# Side-chain swaps in a nanobody against a YCII-related protein

A leucine on one of the target's helices marks this site, meeting both the framework and the CDR3 loop of the starting nanobody. The target is a YCII-related domain-containing protein from Actinomycetes.

Target sequence: MSQYLILLYEDEGAYANAGQDVMNEVLQAHTTFGEKNASAVQGGNGLEPTGSATSIRSDGAGGFTVTDGPFAETKEALGGYYLVDAADLDEAIAIAKQVPARFGGVEVRPIMVFS

Starting nanobody: EVQLVESGGGLVQPGGSLRLSCAASGFSISGSSMSWVRQAPGKGLEWVATIKTDSSKTDYVDSVKGRFTISRDNAKKSLYLQMNSLRAEDTAVYYCAKFTRHVMSISYRGQGTLVTVSS

Predicted starting complex, target first:
Amino acid sequence: MSQYLILLYEDEGAYANAGQDVMNEVLQAHTTFGEKNASAVQGGNGLEPTGSATSIRSDGAGGFTVTDGPFAETKEALGGYYLVDAADLDEAIAIAKQVPARFGGVEVRPIMVFS
Amino acid sequence: EVQLVESGGGLVQPGGSLRLSCAASGFSISGSSMSWVRQAPGKGLEWVATIKTDSSKTDYVDSVKGRFTISRDNAKKSLYLQMNSLRAEDTAVYYCAKFTRHVMSISYRGQGTLVTVSS
Repeated sequence: MSQYLILLYEDEGAYANAGQDVMNEVLQAHTTFGEKNASAVQGGNGLEPTGSATSIRSDGAGGFTVTDGPFAETKEALGGYYLVDAADLDEAIAIAKQVPARFGGVEVRPIMVFS
Repeated sequence: EVQLVESGGGLVQPGGSLRLSCAASGFSISGSSMSWVRQAPGKGLEWVATIKTDSSKTDYVDSVKGRFTISRDNAKKSLYLQMNSLRAEDTAVYYCAKFTRHVMSISYRGQGTLVTVSS
């Protein structure tokens, strides 16, 4: 078994404007995903909105620039993740296709393995 | 093993009150926003309330504002929902969950506790 991150990227504006019924549907879809894939999913969290983010960059002179907001300004911003075990990338992709990402999509990233 | 166990449900008349509890084991809730969700018979899941890691920031679905109060005790790894002025439409199985209202990536919940509001 190998580990993969499934990274959810969604348009926060579209999500915020969608209304309660859509939010309940998304909640149900994530719940269904978690139930169907309980053995593979090892963890995950939703993230607070990008307005709560803090970005830190080295300035190249031993100091840091600290700014409010996400590291990159994007229409579809990182909003959450799942940590999954899968036999290989093909299985990880099959799991990731089940993740609801109504206002964006998902990225599958293999986690480095060290022996 | 990570577990959330809901309790405190029961049969209550309209206008009555109940206090739900949720006990967490296998993880600390102090670093997570926590929520209550409910499922009425034959319906889908509905978000009810969320409390941030610091208890001063709460949010509620409009239909329960002023009637329900979410709270937490991080030392006891517990989440609570005080439900007052209960109505028939509040009848549901109530679950505590680890997720935020704004981004719904993972719902981690227990078996739920049934609340029936009936005259």

Every structure and effect on binding described here is computed, not measured. Numbering is sequential along each chain and follows no antibody scheme. Residues belong to the nanobody unless marked as the target's. Each mutant is built on, and compared with, the best design so far, called the template.

(1) The mutant p.Lys98Leu + p.His102Phe + p.Ser107Leu alters CDR3. Lys98 hydrogen-bonds to target Asn45, His102 brushes target Glu12, Tyr15 and Pro49, and Ser107 has no stable partner. Against the template, it ties on predicted affinity and is set aside. Phe102 packs against target Glu12 and Tyr15, Leu107 reaches target Tyr82, and Leu98 loses contact. The new packing may just offset the lost bond.

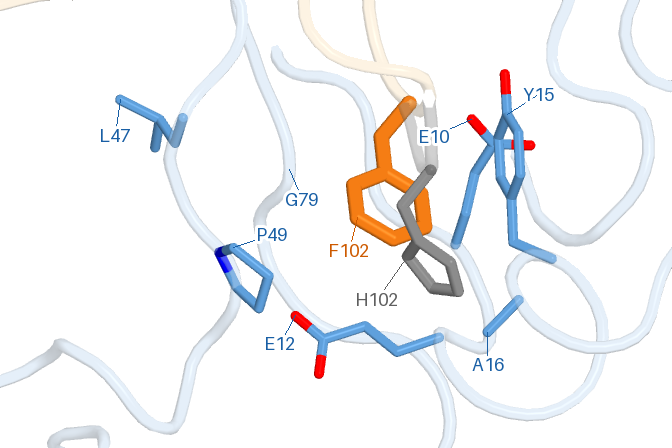
The p.His102Phe swap (old side chain gray, new orange) near target Glu12 and Tyr15 (blue), with the old binder laid onto the new pose. Here and below, any dashes link polar atoms that lie close in one sampled model; the text goes by what most predictions agree on, which may be fewer bonds.

(2) The pair p.His102Phe + p.Ser107Thr replaces the same lightly engaged histidine and free serine. Its modelled effect on binding is negligible, and the template stays. Phe102 rests on target Tyr15 while Thr107 finds no partner, so this aromatic contact appears to add little.

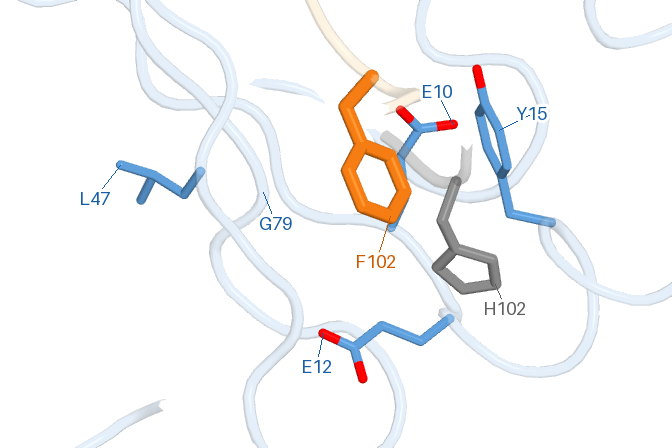
The p.His102Phe swap beside target Glu10, Glu12 and Tyr15, with the old binder laid onto the new pose.

(3) In p.Arg101Ser + p.Val103Pro, the outgoing arginine lies against target Met23 and the valine grazes target Gly46, Gly79 and Gly80. If we introduce both swaps, we see looser predicted binding. No reliable pose emerges, so contacts cannot show which swap is responsible.

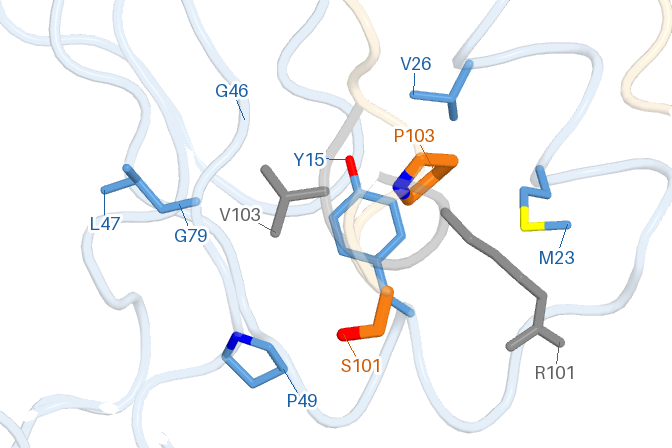
The p.Arg101Ser + p.Val103Pro swaps with target Met23, Gly46 and Gly79.

(4) The mutant p.Arg101Ser + p.Met104Pro + p.Ser105Ile replaces Arg101 on target Met23, Met104 on target Leu27, and Ser105, which skims target Asn45. It wins on predicted affinity and becomes the template. Pro104 meets the target's helical residues Tyr15, Val26 and Leu27, and Ile105 settles among target Leu8, His30, Asn45, Gly46, Gly80 and Tyr82, mostly on strands. Covering these surfaces with nonpolar side chains probably outweighs Ser101's weaker contact, although no swap is isolated.

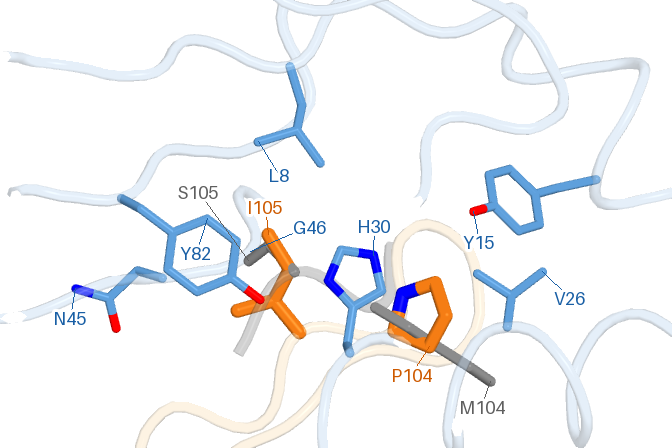
The p.Met104Pro + p.Ser105Ile swaps with target Tyr15, Val26, His30 and Tyr82.

(5) In p.Thr100Ser + p.Val103Gly, the threonine being replaced brushes target Leu47 and the valine sits on target Gly79. The combination is computed to be unfavorable. Ser100 gains a hydrogen bond to the backbone of target Leu47, but Gly103 makes only glancing contacts. Glycine likely leaves the strand surface uncovered and the loop more flexible.

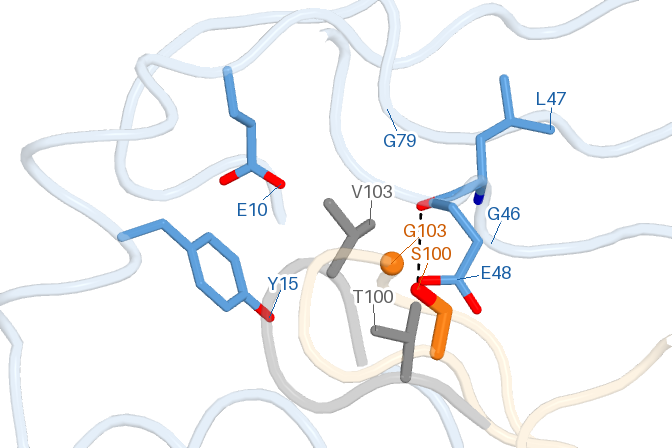
The p.Thr100Ser + p.Val103Gly swaps near target Gly46, Leu47 and Gly79.

(6) The mutant p.Ser32Tyr + p.Ser33Gln + p.Ser107Ala spans CDR1 and CDR3. Ser32 grazes target Glu48, Ser33 hydrogen-bonds to it, and Ser107 bonds to target Asn45. With these swaps, we expect looser binding. Tyr32 and Gln33 have no lasting contacts, and Ala107 only skims target Gly44 and Asn45. Losing the hydroxyl bonds is a plausible cause.

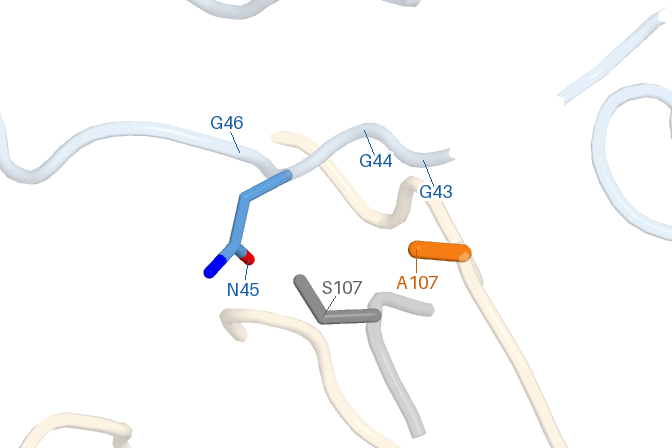
The p.Ser107Ala swap beside target Gly44 and Asn45.

(7) The pair p.His102Tyr + p.Ile105Asn replaces His102, now against target Glu12 and Pro49, and Ile105, seated among target Leu8, His30 and Tyr82. Against the template, it loses heavily on predicted affinity. The complex cannot be placed with confidence. A polar amide may suit the isoleucine's niche poorly, though the tyrosine could contribute.

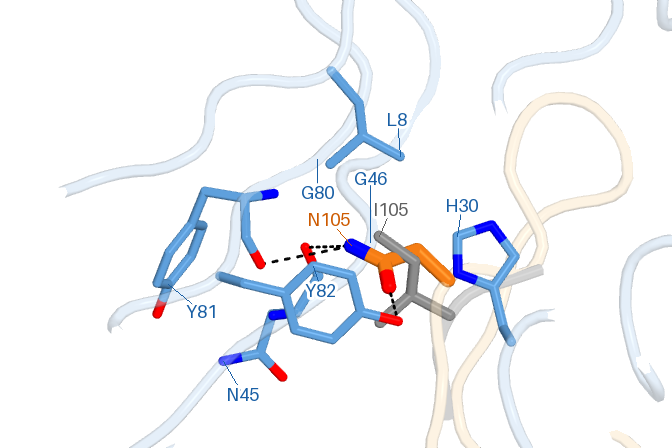
The p.Ile105Asn swap with target Leu8, His30 and Tyr82.

(8) In p.Lys98Arg + p.Pro104Ala + p.Ile106Asp, the original lysine brushes target Asn45, while the proline and isoleucine both lean on target Leu27. The prediction is strongly unfavorable, with no dependable pose. Alanine offers less packing surface, and aspartate would bring a charge beside a nonpolar helix face; either could be costly.

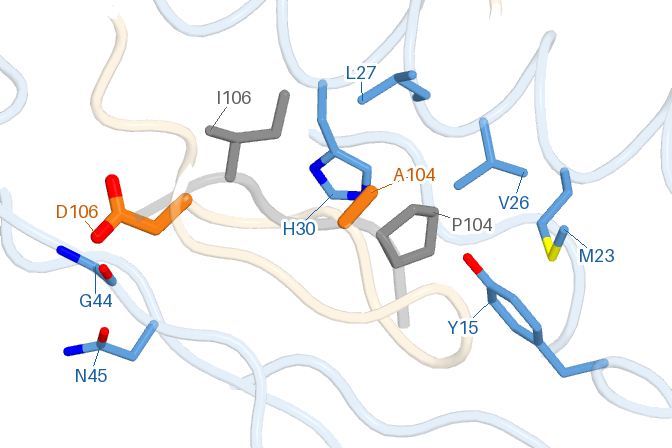
The p.Pro104Ala + p.Ile106Asp swaps with target Tyr15, Val26 and Leu27.

(9) The mutant p.Ser33Lys + p.Pro104His + p.Ile105Asn changes the serine bonded to target Glu48, the proline on the target's helices and the isoleucine on its strands. If we make these swaps, we see much looser modelled binding. The pose is uncertain, but putting polar groups at both nonpolar contacts is a likely liability.

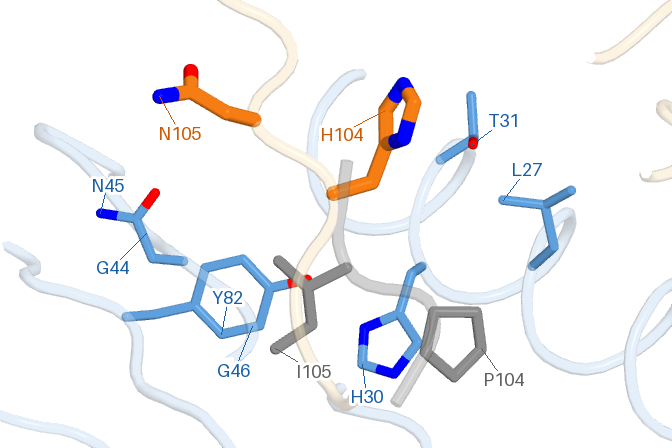
The p.Pro104His + p.Ile105Asn swaps near target Leu27, His30 and Tyr82, with the mutant laid onto the template's pose.

(10) In p.Ser101Met + p.Pro104Leu + p.Ile105Met, the old serine scarcely reaches target Met23, the proline covers target Tyr15, Val26 and Leu27, and the isoleucine contacts target His30 and the strands. The mutant wins on computed affinity and becomes the template. Met101 packs against target Ala16 and Met23, Leu104 adds target Met23 to the proline's partners, and Met105 lies on target His30, Gly44, Asn45 and Tyr82. Val103 gains a backbone hydrogen bond to target His30, while Ser33 loses a bond to target Glu48. Together, the longer side chains probably cover the site more fully.

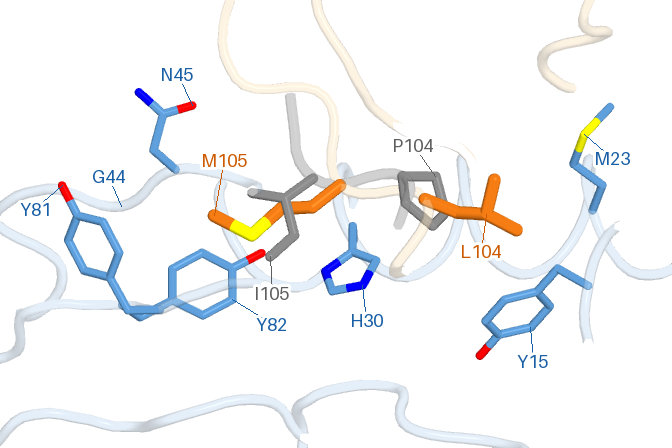
The p.Pro104Leu + p.Ile105Met swaps with target Tyr15, Met23, His30 and Tyr82.

(11) The mutant p.Ser33Gly + p.Leu104Arg + p.Met105Phe replaces Ser33, backbone-bonded to target Glu48, along with Leu104 on the target's helices and Met105 beside target His30 and Tyr82. It is modelled as highly unfavorable and yields no trustworthy pose. Arginine would place a charge among nonpolar residues, and rigid phenylalanine may not fit where methionine bends.

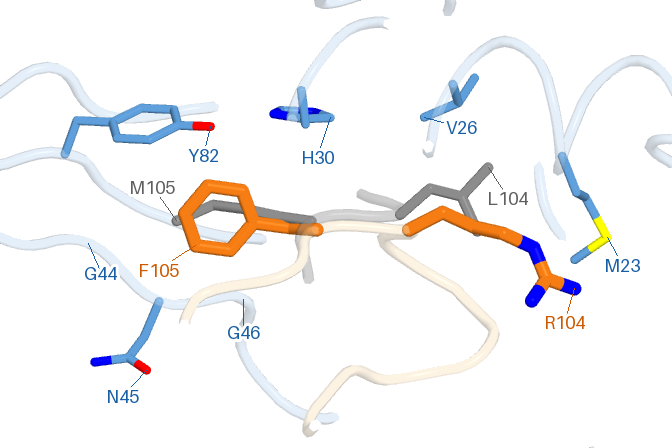
The p.Leu104Arg + p.Met105Phe swaps with target Met23, Val26, His30 and Tyr82.

(12) In p.Gly31Ala + p.Lys98Ala, the glycine only grazes target Glu48, and the lysine target Asn45 and Gly46. Introducing both alanines gives tighter predicted binding and a new template. Ala31 remains marginal and Ala98 has no stable partner, so contacts do not explain the gain. Removing a charge from the interface edge is one possibility.

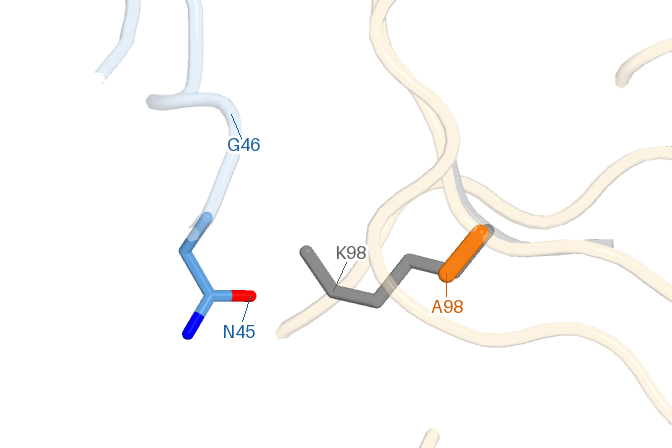
The p.Lys98Ala swap near target Asn45 and Gly46.

(13) The mutant p.Ser33Gly + p.Thr53Ser + p.Leu104Asn changes Ser33, now just brushing target Glu48, the unengaged Thr53 of CDR2, and Leu104 on target Tyr15, Met23, Val26 and Leu27. It loses by a wide margin on predicted affinity. Asn104 keeps those neighbors and hydrogen-bonds to the backbone of target Met23, but Met101 loses target Ala16 and His102 loses target Glu10. An amide, even a bonded one, seems a poor substitute for leucine here, though the other swaps may matter.

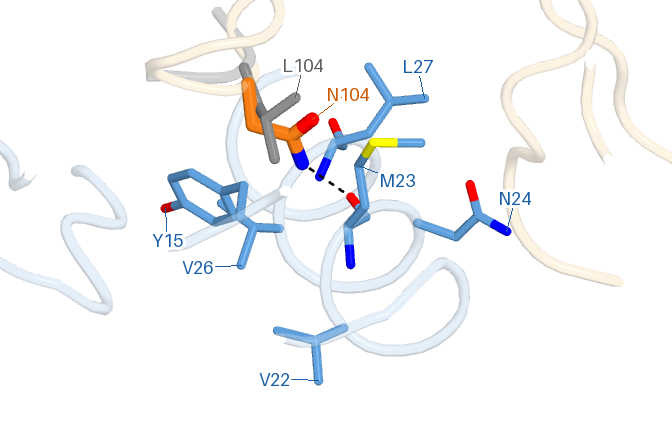
The p.Leu104Asn swap among target Tyr15, Met23, Val26 and Leu27.

(14) In p.Ser32Gly + p.Thr100Asp + p.Met105Val, the serine and threonine lightly touch target Glu48, while the methionine spans target His30, Gly44, Asn45, Tyr81 and Tyr82. The computed effect is strongly unfavorable, and the pose is unresolved. Aspartate may repel target Glu48, and valine may be too short to fill the methionine's place.

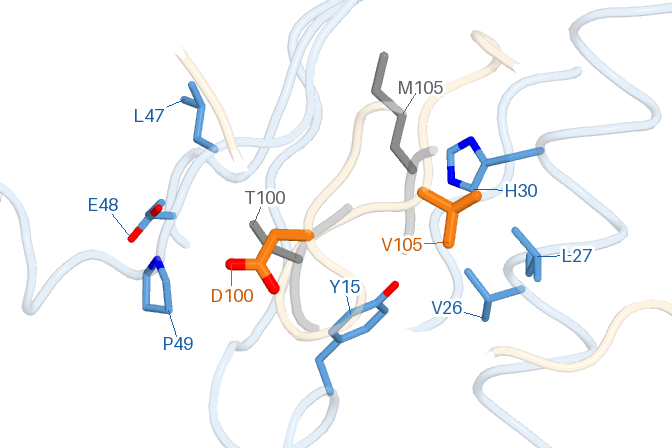
The p.Thr100Asp + p.Met105Val swaps with target His30, Leu47 and Glu48.

(15) The pair p.Leu104Ile + p.Met105Ser replaces the leucine on the target's helices and the methionine on its strands. If we introduce it, we expect far looser binding. No convincing pose results. Serine presumably gives up most of the methionine's packing, and isoleucine's different branching may add to the cost.

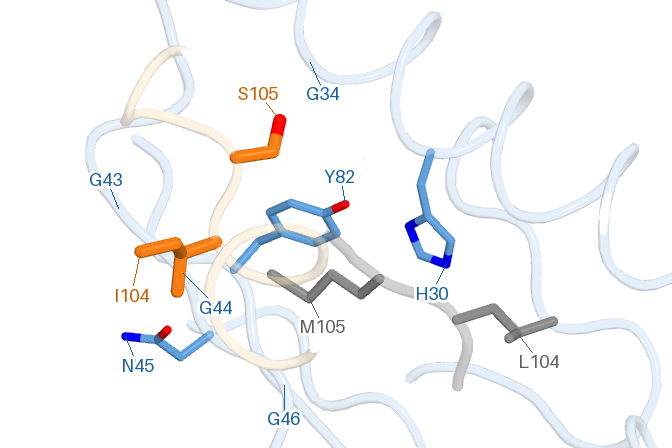
The p.Leu104Ile + p.Met105Ser swaps near target His30, Asn45 and Tyr82, with the mutant laid onto the template's pose.

(16) The mutant p.Thr100Lys + p.Val103Asn + p.Leu104Ile changes Thr100, close to target Leu47 and Glu48, Val103 on target Leu8, Glu10 and Gly79, and the helix-facing Leu104. Against the template, it loses heavily on modelled affinity. Without a reliable pose the cause stays open, but polarity at position 103 and altered shape at 104 are candidates.

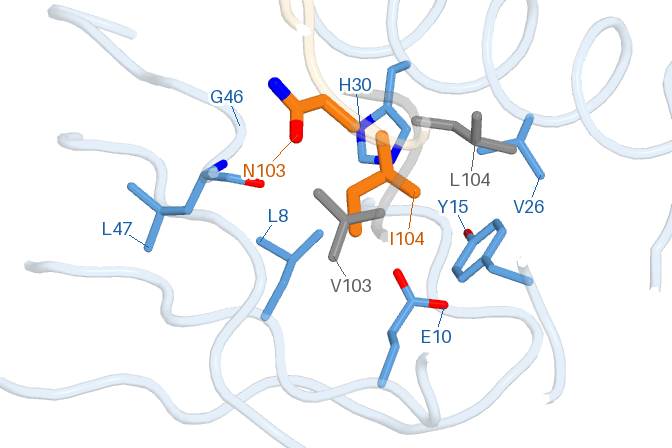
The p.Val103Asn + p.Leu104Ile swaps with target Leu8, Glu10, Tyr15 and Val26.

The best design overall is mutant 12, predicted to bind far better than the start. It carries p.Gly31Ala + p.Lys98Ala + p.Arg101Met + p.Met104Leu + p.Ser105Met.

Final nanobody: EVQLVESGGGLVQPGGSLRLSCAASGFSISASSMSWVRQAPGKGLEWVATIKTDSSKTDYVDSVKGRFTISRDNAKKSLYLQMNSLRAEDTAVYYCAAFTMHVLMISYRGQGTLVTVSS

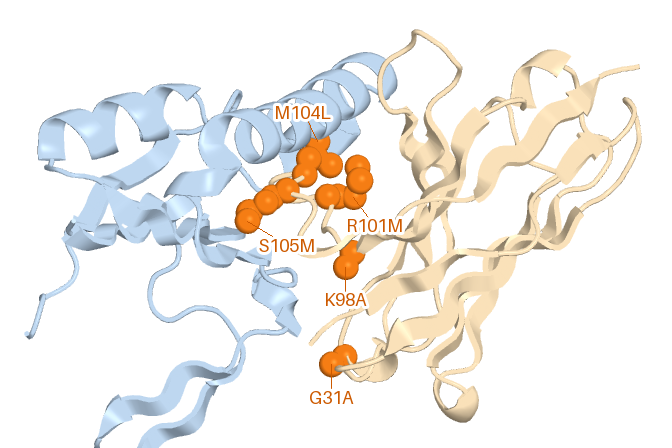
The final complex, with the target pale blue, the nanobody pale orange and side chains that differ from the start as orange spheres.

For this target, the predictions favor a largely nonpolar CDR3 bridging helices and strands. On the helical side, they favor Leu104 against target Tyr15, Met23, Val26 and Leu27, supported by Met101, Phe99 and Ile106. On the strand side, they favor a compact Val103 over target Leu8 and Gly79, and a long, flexible Met105 by target His30 and Tyr82. Polar residues fit where they have partners: His102 bonds to the backbone of target Glu10 and Ala77, and Ser107 to target Asn45. Framework Leu45, Glu46, Trp47 and Val61 line the target helix from Gln20 to Thr31, while alanine suffices at nanobody position 98.

The predictions disfavor mutants with polar or charged side chains at nanobody positions 103 to 106, glycine or proline at 103, isoleucine at 104, or short or aromatic residues at 105. Because every mutant combines swaps, these preferences for single positions remain inferences.